Client: The target is a DUF1488 domain-containing protein from Burkholderiales.

Target sequence: MYIQEVEIFSDASNAVVMRHPQRQFPGCLIQGDTLSVLLQSLKVVQSEAACLSDEAAGELADAVDQLSDLMSHYKVTLMSDNISLPFSD

Starting nanobody, numbered sequentially along the chain: QVQLQESGGGLVQAGGSLRLSCAASGNESARSVLGWYRQAPGKEREFVAAISVRGTTKYADSVKGRFTISRDNAKNTVYLQMNSLKPEDTAVYYCASASLEYWGQGTQVTVSS

Predicted starting complex, target first:
Amino acid sequence: MYIQEVEIFSDASNAVVMRHPQRQFPGCLIQGDTLSVLLQSLKVVQSEAACLSDEAAGELADAVDQLSDLMSHYKVTLMSDNISLPFSD
Amino acid sequence: QVQLQESGGGLVQAGGSLRLSCAASGNESARSVLGWYRQAPGKEREFVAAISVRGTTKYADSVKGRFTISRDNAKNTVYLQMNSLKPEDTAVYYCASASLEYWGQGTQVTVSS
């Protein structure tokens, strides 16, 4: 863990618009509990994917994979800093 | 609920190697990230390494290059391969879930000089 200054463009909502100094483009902060809810919602849709076309099921799988990679990184990072998860696991 | 059971601790000479195992059972989501902490006498518990079911890993700086975490998802077991052991690695090693709610009983690792 380290502390660093970032450029804040807006903090008017929970999704702070900011630029990390090592990135060229501004990003949005997503809270870990929000990320967890989004991923769970997509997995529910995926469990019923039999009614989707092959193309649609593939797009859904790609989205689930991307969010799952983010969630894995989030959980491992919080564990390494001895921080509790902000959601039921 | 998650249950965690460590094994593989013992006494080893400095420069030696040891492999710890953590057998996990219970709720799959709650054990999707597992890791190792250690606590030496009179010291606070410290993070050692963690691994996700997807293979994402993280290591404490003090063990990078010497320790390797891995997992066998079919056996629900996480391993910590500890090489080039130093007396400073002497501690009780605990397996834990990412929520920090579930802990094993710990296994003693003693590194003699």

Consultant: All structures and effects here come from comparing computed predictions, not from measurements.

Client: What's the verdict on L34->H, A50->T, K58->E and S97->T together? Binder A50 and K58 rest on target V76, K58 also meets S80, and binder L34 and S97 graze target M79.

Consultant: Unfavourable, with much weaker predicted binding. No reliable pose emerges. Added polarity near the hydrophobic V76 and M79 may hurt, but no single swap can be blamed.

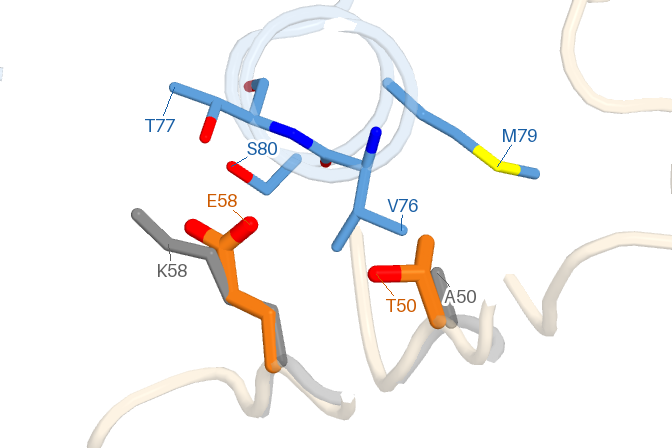
K58->E and A50->T overlaid on the earlier pose near target V76, M79 and S80, with old side chains gray, new ones orange and target residues blue. Each close-up shows one of several predicted models, with close polar atoms joined by dashes; the text counts only contacts that most of the models share.

Client: What happens to binding if we go with A30->K? This CDR1 alanine just brushes target D89.

Consultant: Predicted binding gets weaker. The lysine finds no lasting partner. Binder A50 gains contact with target M79, but binder S29 and S32 lose their hydrogen bonds to target D89 and K75, suggesting a disturbed loop.

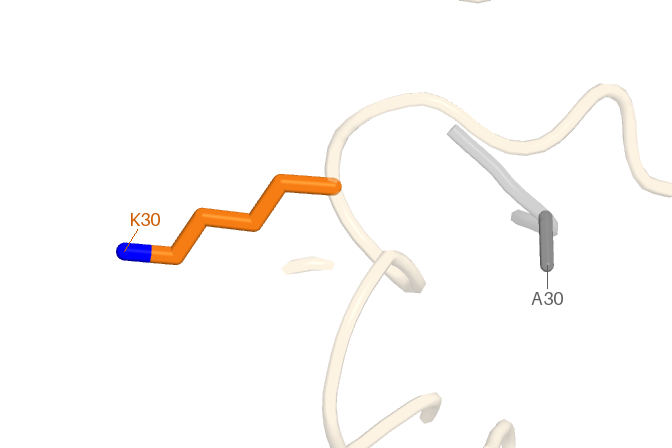
A30->K, with the old binder overlaid on the new pose and no target residue close enough to draw.

Client: Could S52->F weaken the interaction? This CDR2 serine sits against target S72.

Consultant: Yes, it's expected to weaken it greatly. The mutant can't be placed with confidence, perhaps because a ring won't fit so close to the target helix.

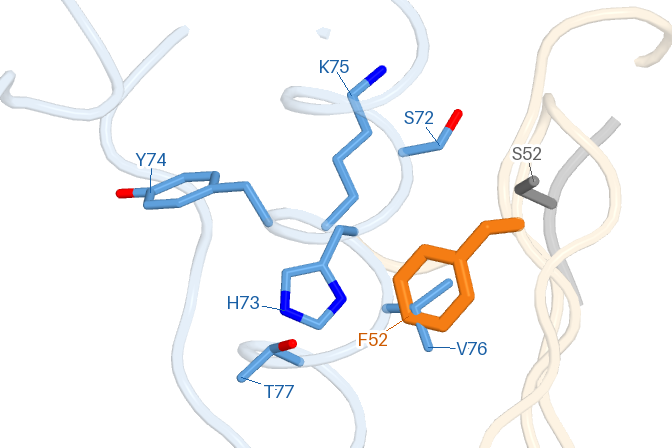
S52->F overlaid on the earlier pose, beside target S72 through T77.

Client: What's the verdict on S32->G, G35->I, A50->V and S52->I? Binder S32 hydrogen-bonds to target K75, G35 grazes target M79, and A50 and S52 meet target V76 and S72 respectively.

Consultant: Strongly unfavourable in the prediction, with no dependable pose. The mutant removes a hydrogen-bonding group and enlarges three small residues, and any of that could contribute.

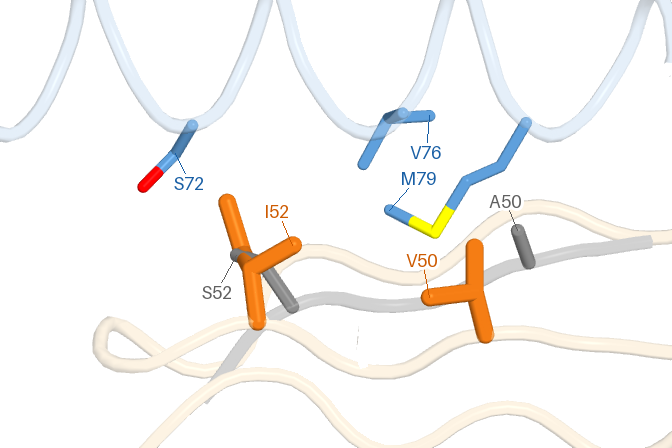
S52->I and A50->V with target S72, V76 and M79.

Client: What happens with V33->W? That CDR1 valine lies against target K75 and V76.

Consultant: Modelled binding gets far weaker, and the new contacts are uncertain. Tryptophan is probably too large for the space valine fills.

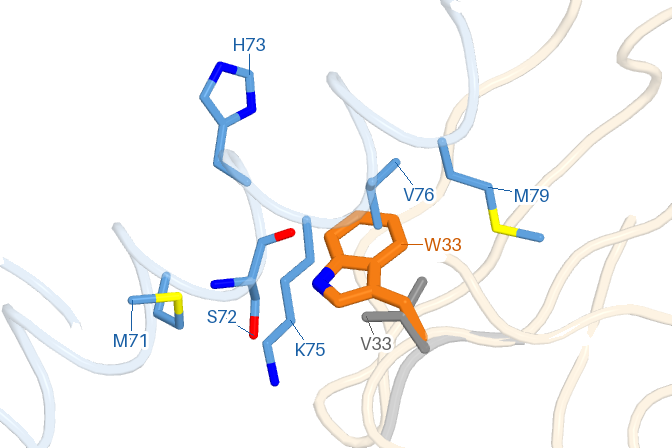
V33->W overlaid on the earlier pose near target S72, K75, V76 and M79.

Client: Could S29->D, V33->A, A50->I and T57->I weaken the interaction? Binder S29 hydrogen-bonds to target D89, V33 touches target K75 and V76, A50 also meets V76, and T57 has no regular partner.

Consultant: Yes, a large loss is predicted, without a trustworthy pose. Repulsion from D89 or a poorer fit around V76 is plausible, but these can't be separated.

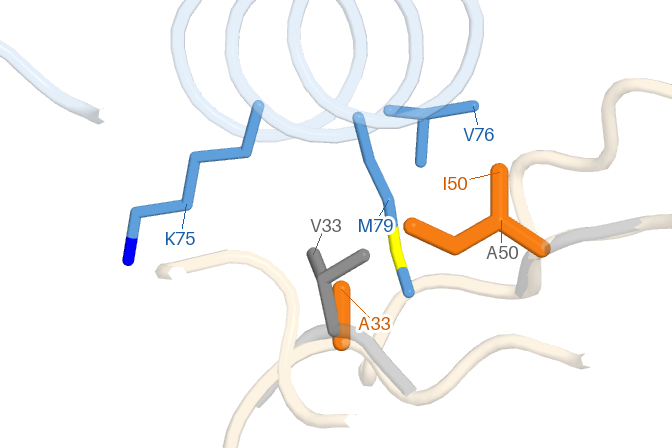
V33->A and A50->I overlaid on the earlier pose near target K75, V76 and M79.

Client: What's the verdict on S52->R, replacing the serine against target S72?

Consultant: Unfavourable, with far weaker computed binding and no settled pose. Flexible, charged arginine fares like phenylalanine, which points to size as the problem.

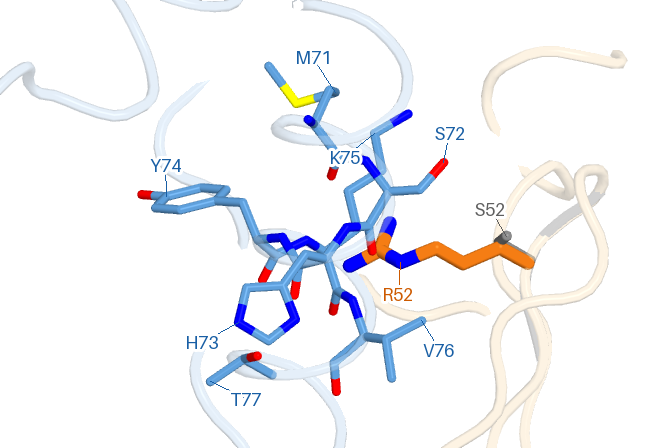
S52->R overlaid on the earlier pose, beside target M71 through T77.

Client: What happens if we go with S32->D, where the CDR1 serine hydrogen-bonds to target K75?

Consultant: Predicted binding improves, and this mutant replaces the start as the running best. D32 forms a salt bridge with K75. Pairing opposite charges apparently outweighs losing the hydrogen bond between binder S29 and target D89.

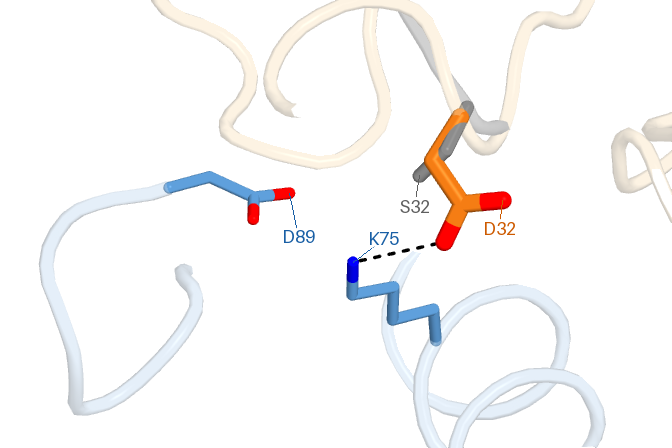
S32->D with target K75 and D89.

Client: With D32 kept, could S29->G weaken the interaction? S29 now only skims target K75 and D89.

Consultant: Unlikely; it's predicted to stay similar. Glycine skims the same residues, so the hydroxyl seems to add little here. The running best keeps S29.

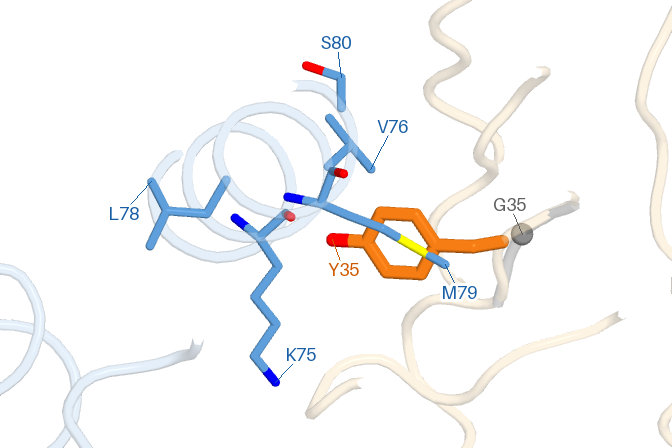
G35->Y overlaid on the earlier pose near target K75, V76, M79 and S80.

Client: That leaves G35->Y, which precedes the S29 swap and also builds on D32. What's the verdict on replacing this glycine, which grazes target M79?

Consultant: Unfavourable, with much weaker predicted binding and no reliable pose. Glycine probably leaves room for M79 that tyrosine would fill.

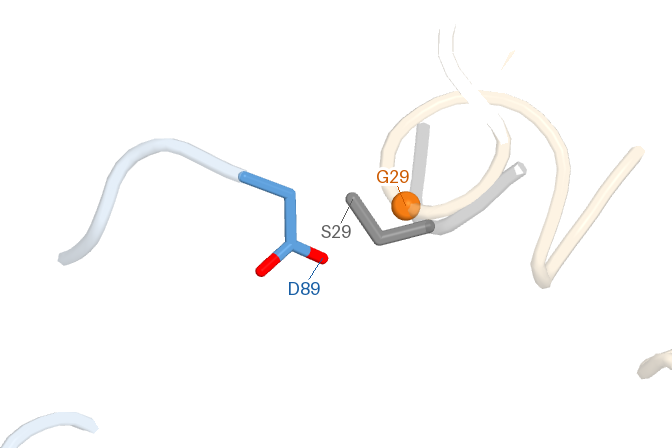
S29->G with target D89.

Client: What happens with D32->T, at the salt bridge to target K75?

Consultant: Modelled binding gets much weaker. Threonine still hydrogen-bonds to K75, as serine does. Both neutral residues trail aspartate, so the negative charge is probably what matters.

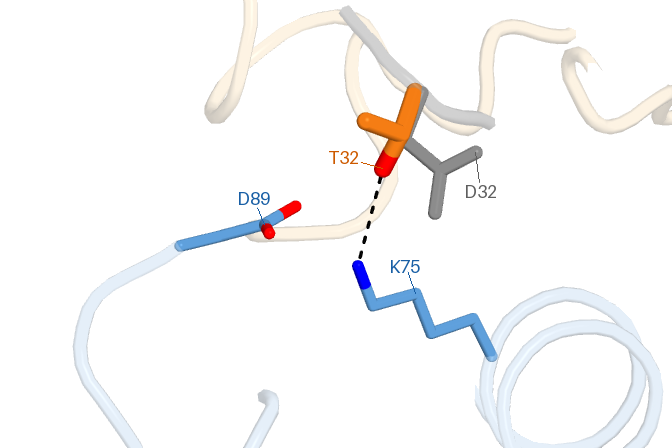
D32->T with target K75 and D89.

Client: Could R31->I, S99->N, L100->F and E101->L weaken the interaction? In CDR3, L100 rests on target N82 and S99 brushes target S84 and L85. Binder R31 and E101 make no lasting contact.

Consultant: Unlikely; they're predicted to strengthen it, and all four join the running best. F100 spreads across target M79, N82, I83 and S84, N99 skims target L85 and D89, and I31 and L101 have no steady partners. Binder A98 gains packing against M79, while S52 loses its packing against target S72. The ring's broad surface is a likely contributor, though no mutant isolates it.

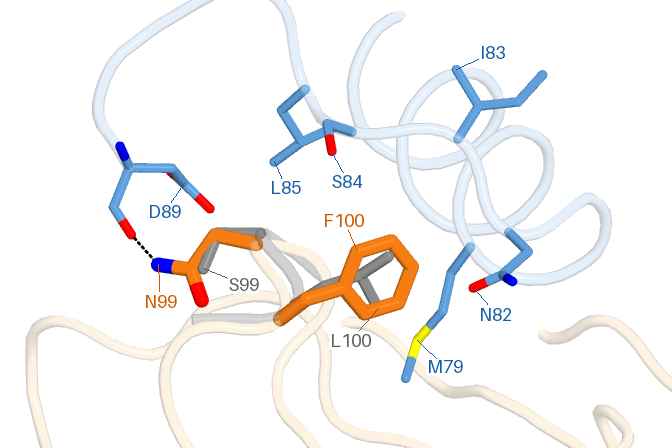
L100->F and S99->N with target M79, N82 through L85, and D89.

Client: What's the verdict on L34->F? This CDR1 leucine hardly reaches target M79.

Consultant: Unfavourable, with weaker predicted binding than the running best. Phenylalanine touches M79 just as faintly, so the contacts don't explain the loss.

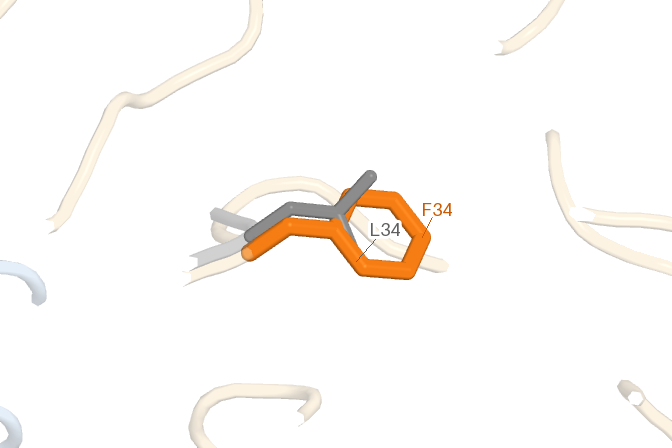
L34->F, with no target residue close enough to draw.

Client: What happens with S52->Y? In the running best, the serine hydrogen-bonds to target S72.

Consultant: Computed binding drops sharply, leaving no convincing pose. Tyrosine has a hydroxyl too, but carries it on a ring that presumably crowds the helix.

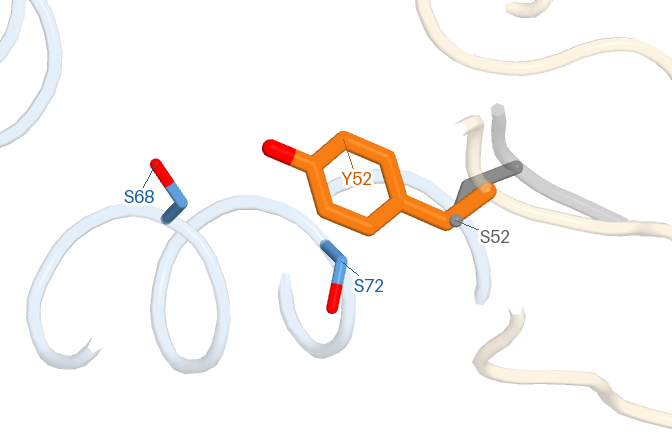
S52->Y with target S68 and S72.

Client: Could G35->L weaken the interaction? The glycine still lightly touches target M79.

Consultant: Yes, it's expected to weaken it greatly. Leucine and binder V33 now press against M79, and binder Y37 and N99 gain hydrogen bonds to target N82 and the L85 backbone. However, framework Y37 and F47 lose their packing against M79, and binder K58 leaves target V76. The added side chain seems to displace better contacts than it creates.

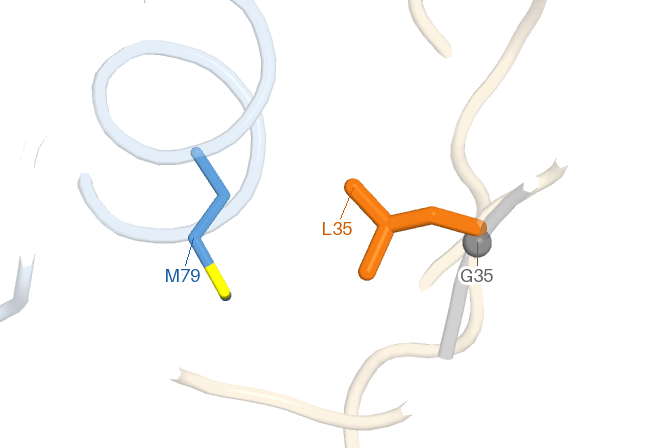
G35->L with target M79.

Client: What's the verdict on G35->I, S52->Y, K58->T and S97->V? Binder G35 and S97 graze target M79, S52 hydrogen-bonds to target S72, and K58 lies across target V76 and S80.

Consultant: Very unfavourable for predicted binding, with no pose to trust. S52->Y is highly damaging alone and could suffice, so the other swaps' effects remain unclear.

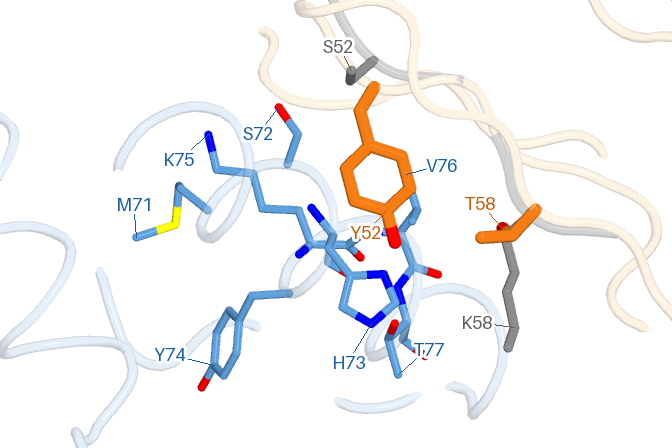
S52->Y and K58->T overlaid on the earlier pose, beside target M71 through T77.

Client: What happens with I51->K, R54->I, S97->R and N99->D? In CDR2, R54 forms salt bridges with target D65 and D69, hydrogen-bonds to the D65 backbone and leans on S68. Binder I51 brushes target V76, S97 target M79, and N99 target L85 and D89.

Consultant: Predicted binding gets far weaker. I54 lies against target S68 and S72 but can't pair with the aspartates. K51 has no stable contact, R97 still grazes M79, and D99 sits against L85 and D89. The lost salt bridges are a plausible cause, though the other swaps may share the blame.

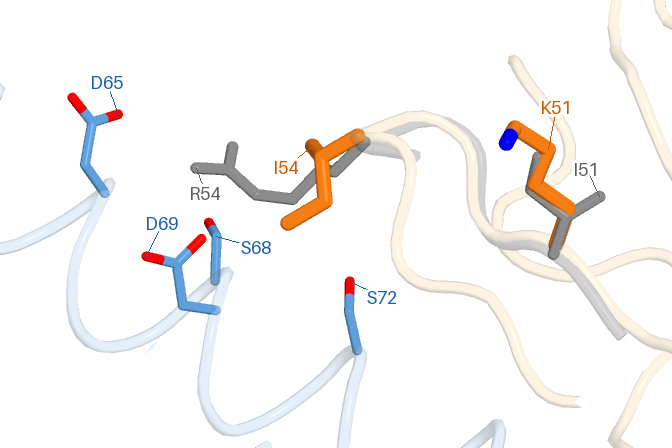
R54->I and I51->K with target D65, S68, D69 and S72.

Client: Which design is best overall?

Consultant: The one carrying R31->I, S32->D, S99->N, L100->F and E101->L. Its predicted binding is far better than the start's, with moderate confidence in the modelled interface.

Final sequence: QVQLQESGGGLVQAGGSLRLSCAASGNESAIDVLGWYRQAPGKEREFVAAISVRGTTKYADSVKGRFTISRDNAKNTVYLQMNSLKPEDTAVYYCASANFLYWGQGTQVTVSS

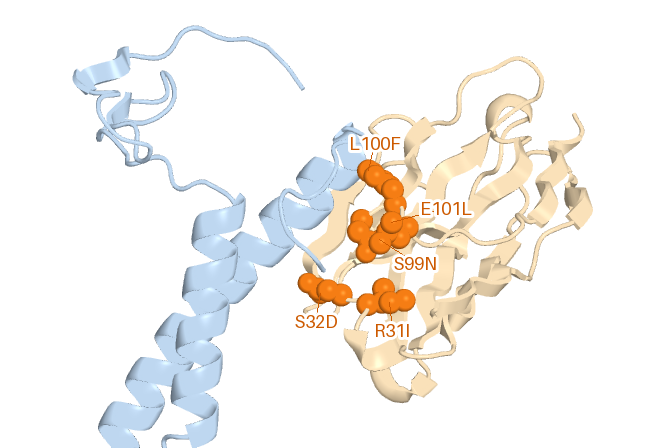
The whole final complex, with the target pale blue, the binder pale orange and side chains that differ from the start as orange spheres.

Client: What does this target want from a binder?

Consultant: The predictions favour complementary charges around a closely fitted hydrophobic centre. Aspartate at binder position 32 pairs with target K75, and arginine at 54 with target D65 and D69, though only the aspartate is tested alone. Compact binder V33 and A50, along with K58, cover target V76. Binder Y37, F47 and A98 surround target M79, and aromatic F100 extends that cover onto the target's N82 to S84 loop.

They also favour keeping small residues small, with glycine at binder position 35 and serine at 52. They argue against bulk at either site, tryptophan at 33, phenylalanine at 34, lysine at 30, and giving up the negative charge at 32.